# Antibody substitutions at the surface of a poppy dynein light chain

Our target was a dynein light chain from Papaver nudicaule, or possibly one domain of it. The site spanned a helix with both hydrophobic and acidic residues, the strand after it, nearby loops and part of a second helix.

Target sequence: MNISATGTTATKATKIRRMPSLEEAMKLATLADDLNVTVRSASMHVAMQQKAFLIARNLLAVDKSNKIVKPTPTQIALAIKKEFDASYGPAWHCIVGKSFGSFVTHSPGGFLYFSIDNLSLLLFKTEVQPVIQ

Starting antibody Fv: VH: EVQLVQSGAEVKKPGESLKISCQAFGYSSGFNVIEWIRQMPGQGLEWIGLIVTFYSLSNYNENFKGQATLSADKSSSTAYLQWSSLKASDTAMYFCARVTRRVLRGKIQSYWGQGTMVTVSS VL: DVVMTQTPLSLPVTPGEPASISCTSGQSLVDSNGNTWLHWYLQKPGQSPKLLIYKVSNRQSGVPDRFSGSGSGTDFTLKISRVEAEDVGVYFCSQLSLLPQTFGQGTKLEIK

Folding the sequences together gives this model.
Amino acid sequence: MNISATGTTATKATKIRRMPSLEEAMKLATLADDLNVTVRSASMHVAMQQKAFLIARNLLAVDKSNKIVKPTPTQIALAIKKEFDASYGPAWHCIVGKSFGSFVTHSPGGFLYFSIDNLSLLLFKTEVQPVIQ
Amino acid sequence: EVQLVQSGAEVKKPGESLKISCQAFGYSSGFNVIEWIRQMPGQGLEWIGLIVTFYSLSNYNENFKGQATLSADKSSSTAYLQWSSLKASDTAMYFCARVTRRVLRGKIQSYWGQGTMVTVSS
Amino acid sequence: DVVMTQTPLSLPVTPGEPASISCTSGQSLVDSNGNTWLHWYLQKPGQSPKLLIYKVSNRQSGVPDRFSGSGSGTDFTLKISRVEAEDVGVYFCSQLSLLPQTFGQGTKLEIK
């Protein structure tokens, strides 16, 4: 086991920006594998990524509600965006589709690009400027 | 069908460095964790380490720390094993592998690359 | 590191006869969730290892029913009820319960 595997050096002041420990990263990767998620790129705290994966999997579990109507990509995007706004503050954006090109600017720690089954999801945060004045 | 495809065989001299690639096809191109294992001629398997690809976080067998370096290119679904200052005793077949702890429909994911033979001789 | 010890290291067998391979670990392979991540692989000549048995006793899909695994804790066994010519190769046990992953030394099965 190496020093990076123990994950012990982050200070309290840098907690939100630190790299995850190996143990945290392996736990996240195991969850992703269990949910048929592939992480393509991430700048996001492990707990937030876990939340995104679980929301996406729950929405795609058609028989979870015993309904025959599957959610559209737009409905999936809306659900994830709303949950992230509520949990972490605005402004989150989510794009869902089978294939798309993208290039975005995002807040630090507010970027996740992943696939689940054959869907791709892009989730990112930007700063909101109030229109007042 | 999932495939891990490794770069071709190499012949090296002692003191030279090595870089082997492992590219995933078909199965989720994200290969979240890739492991590396070597097999010296006529001998058993030695775990070199693993990498969590989307964080580039690695864990190494203590015996190879300082010699082996694992990396990944997220955009190309390719993992790399680098080995510094090769010795004749590093002559081995090098494998990349993907083995999960999830059982799905009576099956566990266990995918191994075809291996890369590395021969180190003067 | 968890030491995995296999016996025998060489196993000549007459076709049609049974074969048995033992694997012991230096410490329990039961994880905190009650899982035992002990696997058996076959490496045929010139090939990469192929999974036969996962989690002690579960046959991987497509593996013939003449292969079986058993054991618990630290002592594990792979059995082949009737060895066939296609079974030639080196058999490895492997544990994934603890990092680093470790392997038995291998058992070379040969036809007499």

Every structure and outcome here was computed, and none was measured. Numbering runs sequentially along each chain. A script chose the substitutions, and each variant was compared with the parent sequence, the best design up to that point.

## 1. Heavy-chain Phe54 to Met and Leu57 to Thr

We begin in CDR-H2, where Phe54 rested on target Leu28, Ala29 and Val39, and Leu57 on target Leu22. Predicted affinity decreased sharply. No reliable pose emerged, so we can only suspect that this hydrophobic surface suited the rigid ring and leucine better than a flexible chain and a small polar group.

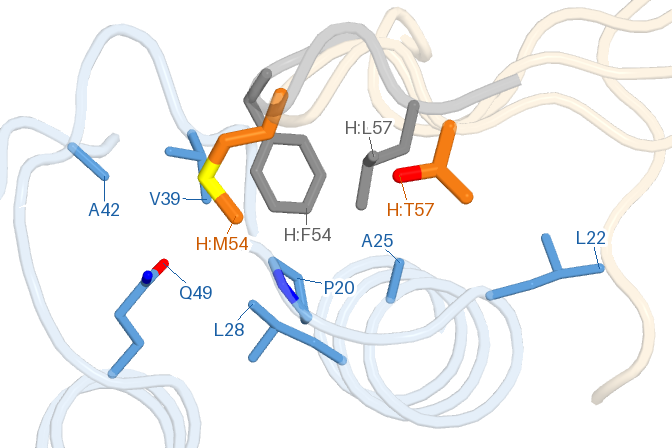
Heavy-chain Phe54 to Met and Leu57 to Thr near target Leu22, Leu28 and Val39, with old side chains gray, new ones orange and target residues blue. These views use one predicted model apiece and draw its polar contacts as dashes; some don't hold up in repeat predictions, and the text doesn't count them.

## 2. Heavy-chain Gly30 to Asn and Leu57 to Phe

Gly30, in CDR-H1, grazed target Thr38, while Leu57 lay against target Leu22. This variant was far inferior by the score. The pose was again uncertain, leaving no contacts to explain the result or separate the substitutions.

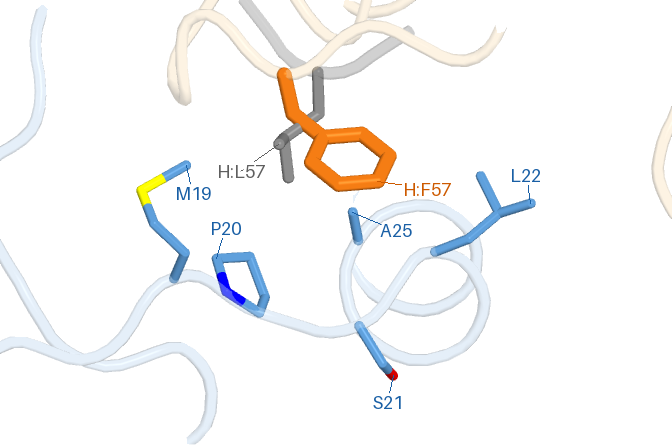
Heavy-chain Leu57 to Phe beside target Met19, Pro20 and Leu22.

## 3. Heavy-chain Val103 to Pro

Val103, in CDR-H3, had no consistent contact with the target. The substitution was expected to enhance affinity, and the variant became the parent sequence. Pro103 sat against target Thr30 and Asp34, and the backbones of heavy-chain Leu104 and Arg105 gained hydrogen bonds to Asp34. Proline restricts the backbone, so it probably held the loop in a shape suited to that aspartate.

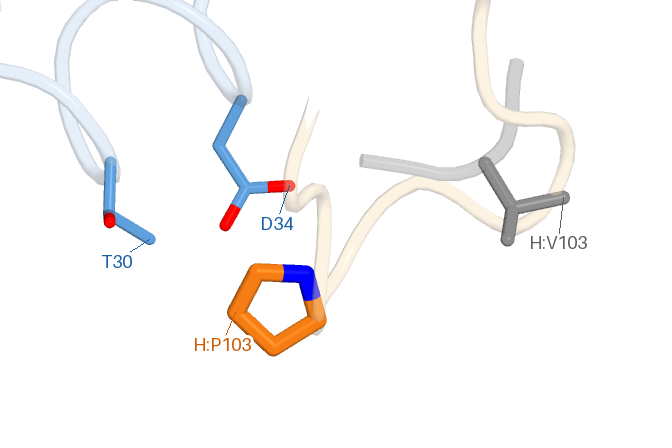
Heavy-chain Val103 to Pro near target Thr30 and Asp34, with the old binder overlaid on the new pose.

## 4. Heavy-chain Phe54 to Leu and Tyr55 to Phe

Back in CDR-H2, Phe54 covered target Leu28, Ala29 and Val39. Tyr55 touched target Pro20 and hydrogen-bonded to Gln49 and the Met44 backbone. Together, the substitutions were expected to hurt. Leu54 kept only Val39, while Phe55 met Pro20, Ala25, Leu28 and Val46 but made no hydrogen bonds. Either the reduced coverage or the missing hydroxyl could have been responsible.

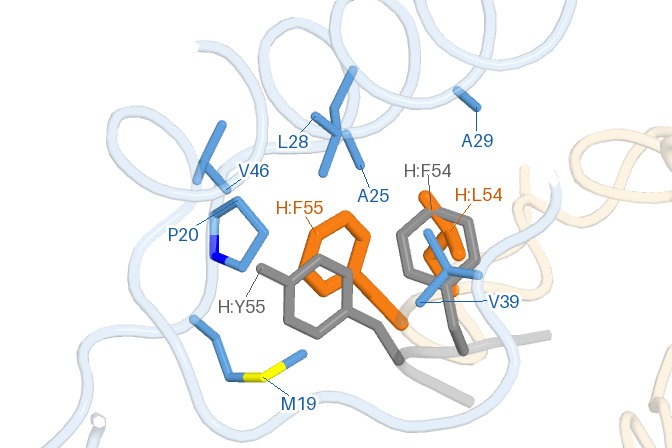
Heavy-chain Phe54 to Leu and Tyr55 to Phe among target Pro20, Leu28, Val39 and Val46.

## 5. Heavy-chain Ser28 to Arg and Leu50 to Ala

Ser28, in CDR-H1, brushed target Arg40 and Asn118, and Leu50, in CDR-H2, leaned on target Met26. Predicted affinity fell. Arg28 reached the backbone of target Asp117, but Ala50 lost Met26, and CDR-H3 loosened its hold on Asp34. Those losses may have outweighed the new hydrogen bond.

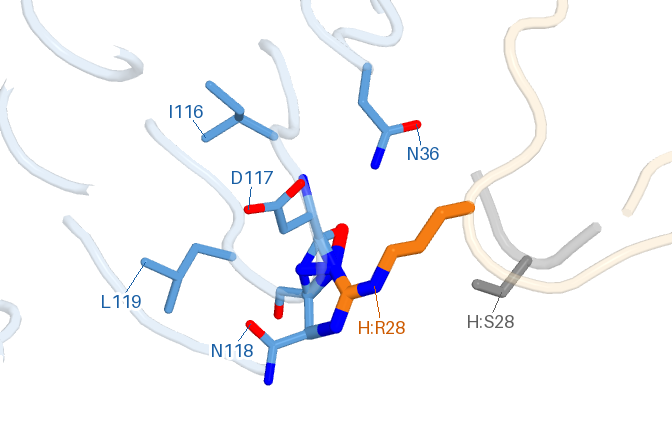
Heavy-chain Ser28 to Arg near target Asp117 and Asn118, with the old binder overlaid on the new pose.

## 6. Heavy-chain Phe54 to Tyr and Tyr55 to Asn

Here again, Phe54 started on target Leu28, Ala29 and Val39, and Tyr55 on Pro20, with hydrogen bonds to Met44 and Gln49. The variant was inferior by the score. Tyr54 still found Leu28 and Val39, plus Ala42, whereas Asn55 only skimmed Pro20 and Ala25. Asparagine was perhaps too short to reach tyrosine's partners, though neither substitution was isolated.

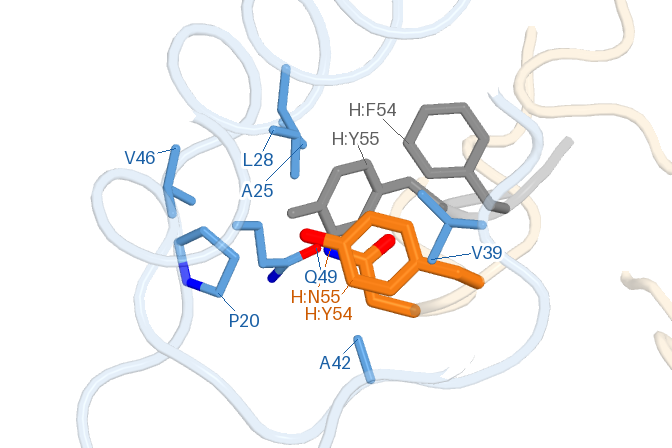
Heavy-chain Phe54 to Tyr and Tyr55 to Asn near target Pro20, Val39, Ala42 and Gln49.

## 7. Heavy-chain Leu104 to Ile

Leu104, in CDR-H3, lay against target Asp34 and hydrogen-bonded to it through its backbone. Exchanging these isomers was expected to reduce affinity greatly. Ile104 touched Asp33 instead, and both it and heavy-chain Arg105 lost their backbone bonds to Asp34. Isoleucine branches closer to the backbone, which may have distorted the loop.

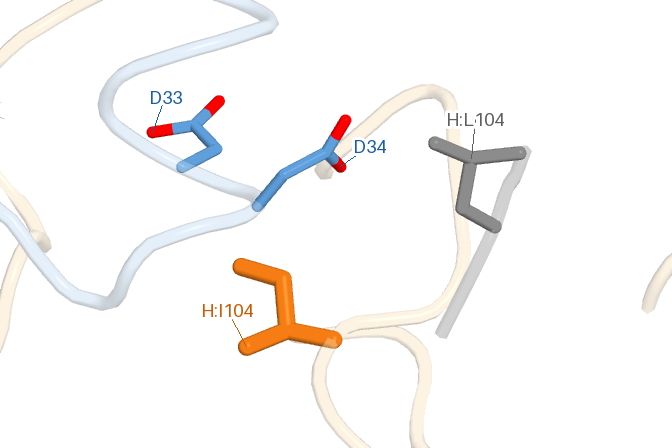
Heavy-chain Leu104 to Ile beside target Asp33 and Asp34, with the old binder overlaid on the new pose.

## 8. Heavy-chain Tyr55 to Phe

Now consider Tyr55 alone, with its contact to target Pro20 and hydrogen bonds to Met44 and Gln49. Removing its hydroxyl decreased predicted affinity. Phe55 nestled against Pro20, Ala25 and Leu28, but both bonds disappeared, as did some CDR-H1 and CDR-H3 contacts. Together with the asparagine variant, this suggested a need for a ring with a polar tip.

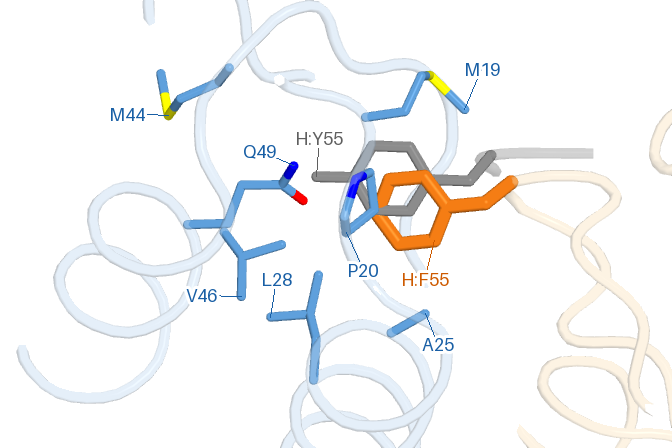
Heavy-chain Tyr55 to Phe among target Pro20, Leu28, Met44 and Gln49.

## 9. Heavy-chain Arg105 to Leu and light-chain Gln101 to Tyr

Arg105, in CDR-H3, hydrogen-bonded to target Asp34 but sat near the like charge of target Arg57. Gln101, in CDR-L3, made no lasting contact. Predicted affinity increased, and both substitutions entered the parent sequence.

Leu105 only grazed Asp34, and Tyr101 only grazed Met26. The pose shifted, with heavy-chain Ser29 replacing Asn32 as the partner of target Asp33 and the Val39 backbone. Relief of charge repulsion was a plausible reason, but neither substitution could be credited alone.

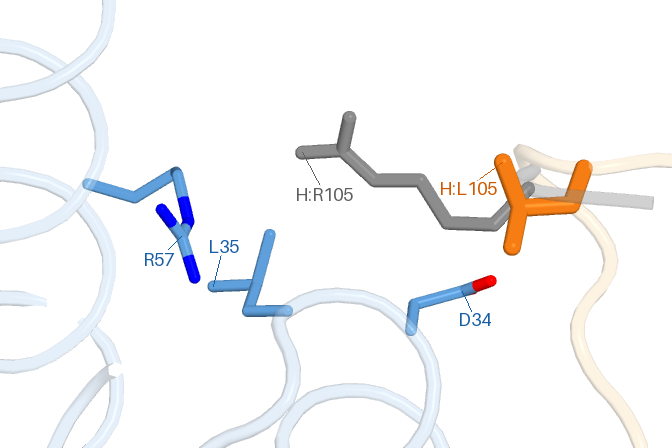
Heavy-chain Arg105 to Leu near target Asp34 and Arg57.

## 10. Heavy-chain Tyr55 to Lys and Pro103 to Tyr

In this parent sequence, Tyr55 touched target Met19, Pro20 and Ala25 and bonded to Gln49, while Pro103 met Thr30 and Asp34. The pair was expected to hurt badly. Lys55 retained only Ala25. Tyr103 kept Thr30 and made a backbone bond to Asp34, but the pose moved and heavy-chain Ser29 lost its contacts. Giving up the aromatic ring and the proline's rigidity may both have contributed.

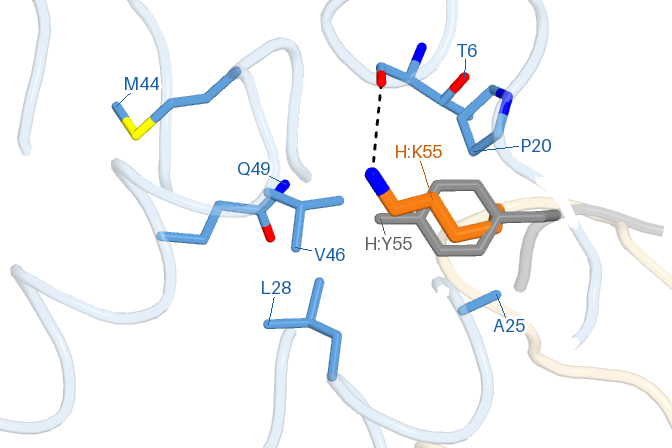
Heavy-chain Tyr55 to Lys near target Pro20, Ala25 and Gln49.

## 11. Heavy-chain Phe31 to Ile

Phe31, in CDR-H1, sat among target Leu28, Ala29, Ala32, Val39 and Phe53. Predicted affinity was essentially unchanged, so the parent sequence stayed. Ile31 kept Leu28, Ala29 and Val39, while heavy-chain Tyr55 picked up Leu28 and Arg98 formed a salt bridge with Asp33. A smaller hydrophobic side chain apparently sufficed, perhaps helped by those adjustments.

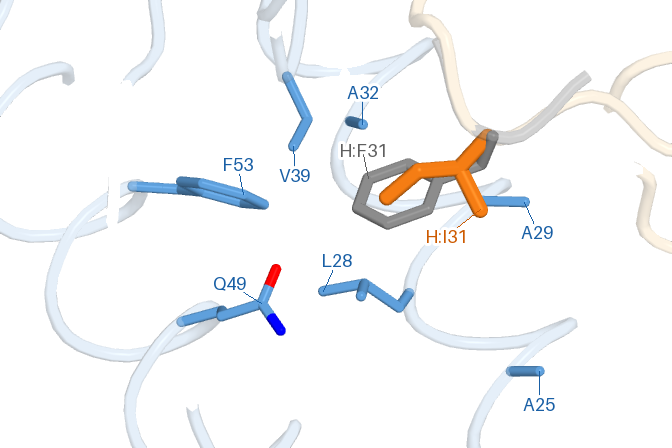
Heavy-chain Phe31 to Ile among target Leu28, Ala29, Val39 and Phe53.

## 12. Heavy-chain Thr100 to Ile

Thr100, in CDR-H3, rested against target Asp33. The variant was superior by the score and became the parent sequence. Ile100 touched the same residue, but its surroundings changed: heavy-chain Tyr27 took over Ser29's hydrogen bond to Asp33, and Arg98 gained a salt bridge there. The benefit may have been indirect, with isoleucine helping to position these partners.

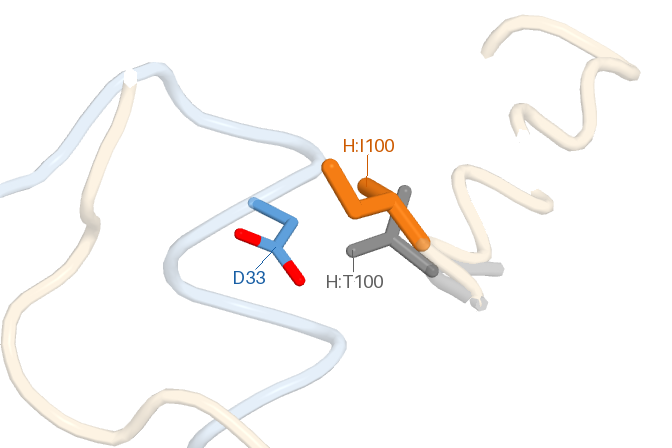
Heavy-chain Thr100 to Ile beside target Asp33.

## 13. Heavy-chain Arg101 to Ile

Next along the loop, Arg101 made only glancing contact with target Thr30 and Asp33. The substitution was expected to make little difference and was not kept. Ile101 was equally peripheral, although heavy-chain Pro103 lost contact with Asp34. Despite the nearby acids, this positive charge apparently contributed little.

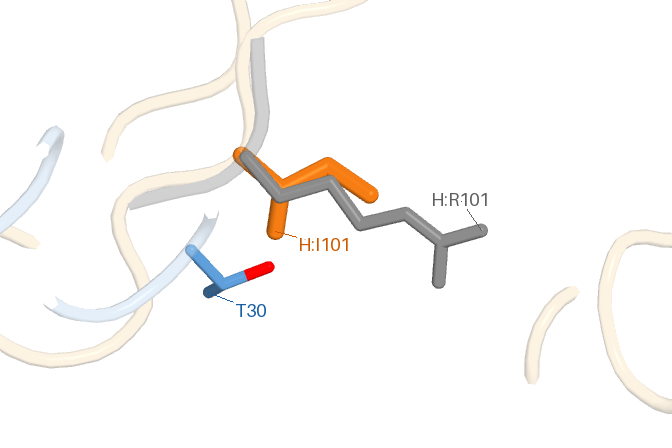
Heavy-chain Arg101 to Ile near target Thr30.

## 14. Heavy-chain Pro103 to Asp

Pro103 lay against target Thr30 and Asp34. With aspartate there, predicted affinity dropped steeply. Asp103 kept Thr30 and made a backbone bond to Asp34, but heavy-chain Tyr27 lost target Asp33 and Ser29 lost Val39. Like valine and tyrosine, aspartate lacked proline's backbone constraint, and its charge probably suited this acidic patch poorly.

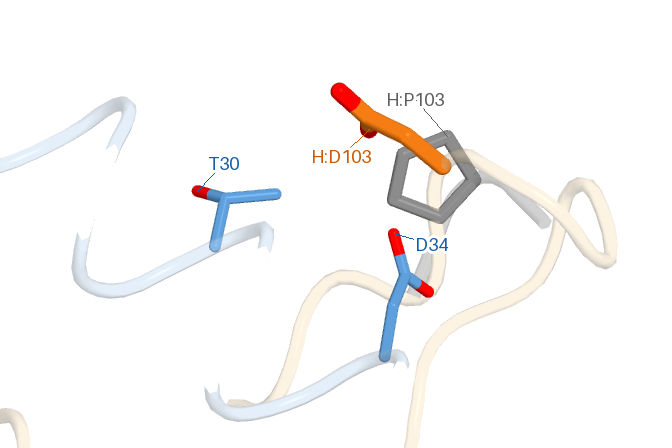
Heavy-chain Pro103 to Asp beside target Thr30 and Asp34.

## 15. Heavy-chain Ser28 to Pro and Arg102 to Pro

The Ser28 backbone hydrogen-bonded to target Thr38. Arg102, in CDR-H3, lay across target Asp33 and Asp34 and bonded to the Asp33 backbone. This variant was far inferior by the score. The pose shifted, leaving Pro28 on Asn36 and Pro102 scarcely reaching Thr30 and Asp34. Proline has neither an amide hydrogen nor arginine's reach, so either substitution could have disrupted the bonding.

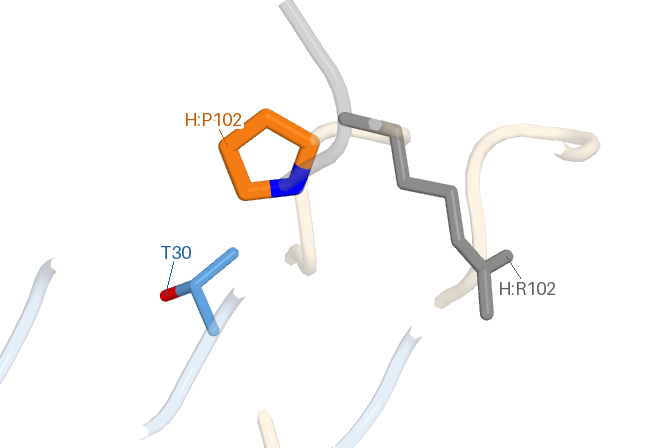
Heavy-chain Arg102 to Pro near target Thr30, with the old binder overlaid on the new pose.

## What the predictions favored

The best design was variant 12, carrying heavy-chain Thr100 to Ile, Val103 to Pro and Arg105 to Leu, plus light-chain Gln101 to Tyr. It was far superior to the start by the score, with a confidently modelled interface.

Final sequence: VH: EVQLVQSGAEVKKPGESLKISCQAFGYSSGFNVIEWIRQMPGQGLEWIGLIVTFYSLSNYNENFKGQATLSADKSSSTAYLQWSSLKASDTAMYFCARVIRRPLLGKIQSYWGQGTMVTVSS VL: DVVMTQTPLSLPVTPGEPASISCTSGQSLVDSNGNTWLHWYLQKPGQSPKLLIYKVSNRQSGVPDRFSGSGSGTDFTLKISRVEAEDVGVYFCSQLSLLPYTFGQGTKLEIK

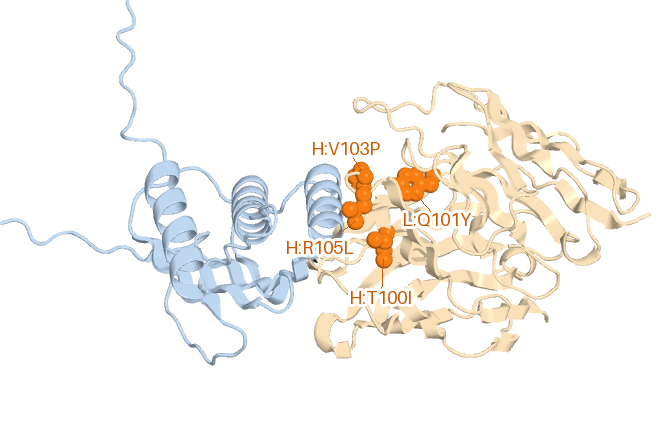
The final complex, with the target pale blue, the binder pale orange and side chains that differ from the start shown as orange spheres.

So what did this target want? The heavy chain carried the modelled interface. Against target Leu22, Met26, Leu28 and Val39, the predictions favored hydrophobic side chains: Leu57, Leu50, Phe54, and Phe or Ile at 31, although the first three were changed only in paired substitutions. Position 55 favored tyrosine, whose hydroxyl reached target Gln49.

Around target Asp33, the favored arrangement used heavy-chain Tyr27, Arg98, Ile100 and Arg102. Target Asp34 was best met by rigid Pro103 and the backbone of Leu104, while the backbones of heavy-chain Ser28 and Ser29 bonded to the target strand.

The predictions argued against removing the hydroxyl at heavy-chain 55, placing an acid at 103 or branching close to the backbone at 104. More tentatively, they disfavored positive charge near target Arg57 and prolines that replaced hydrogen-bonding residues.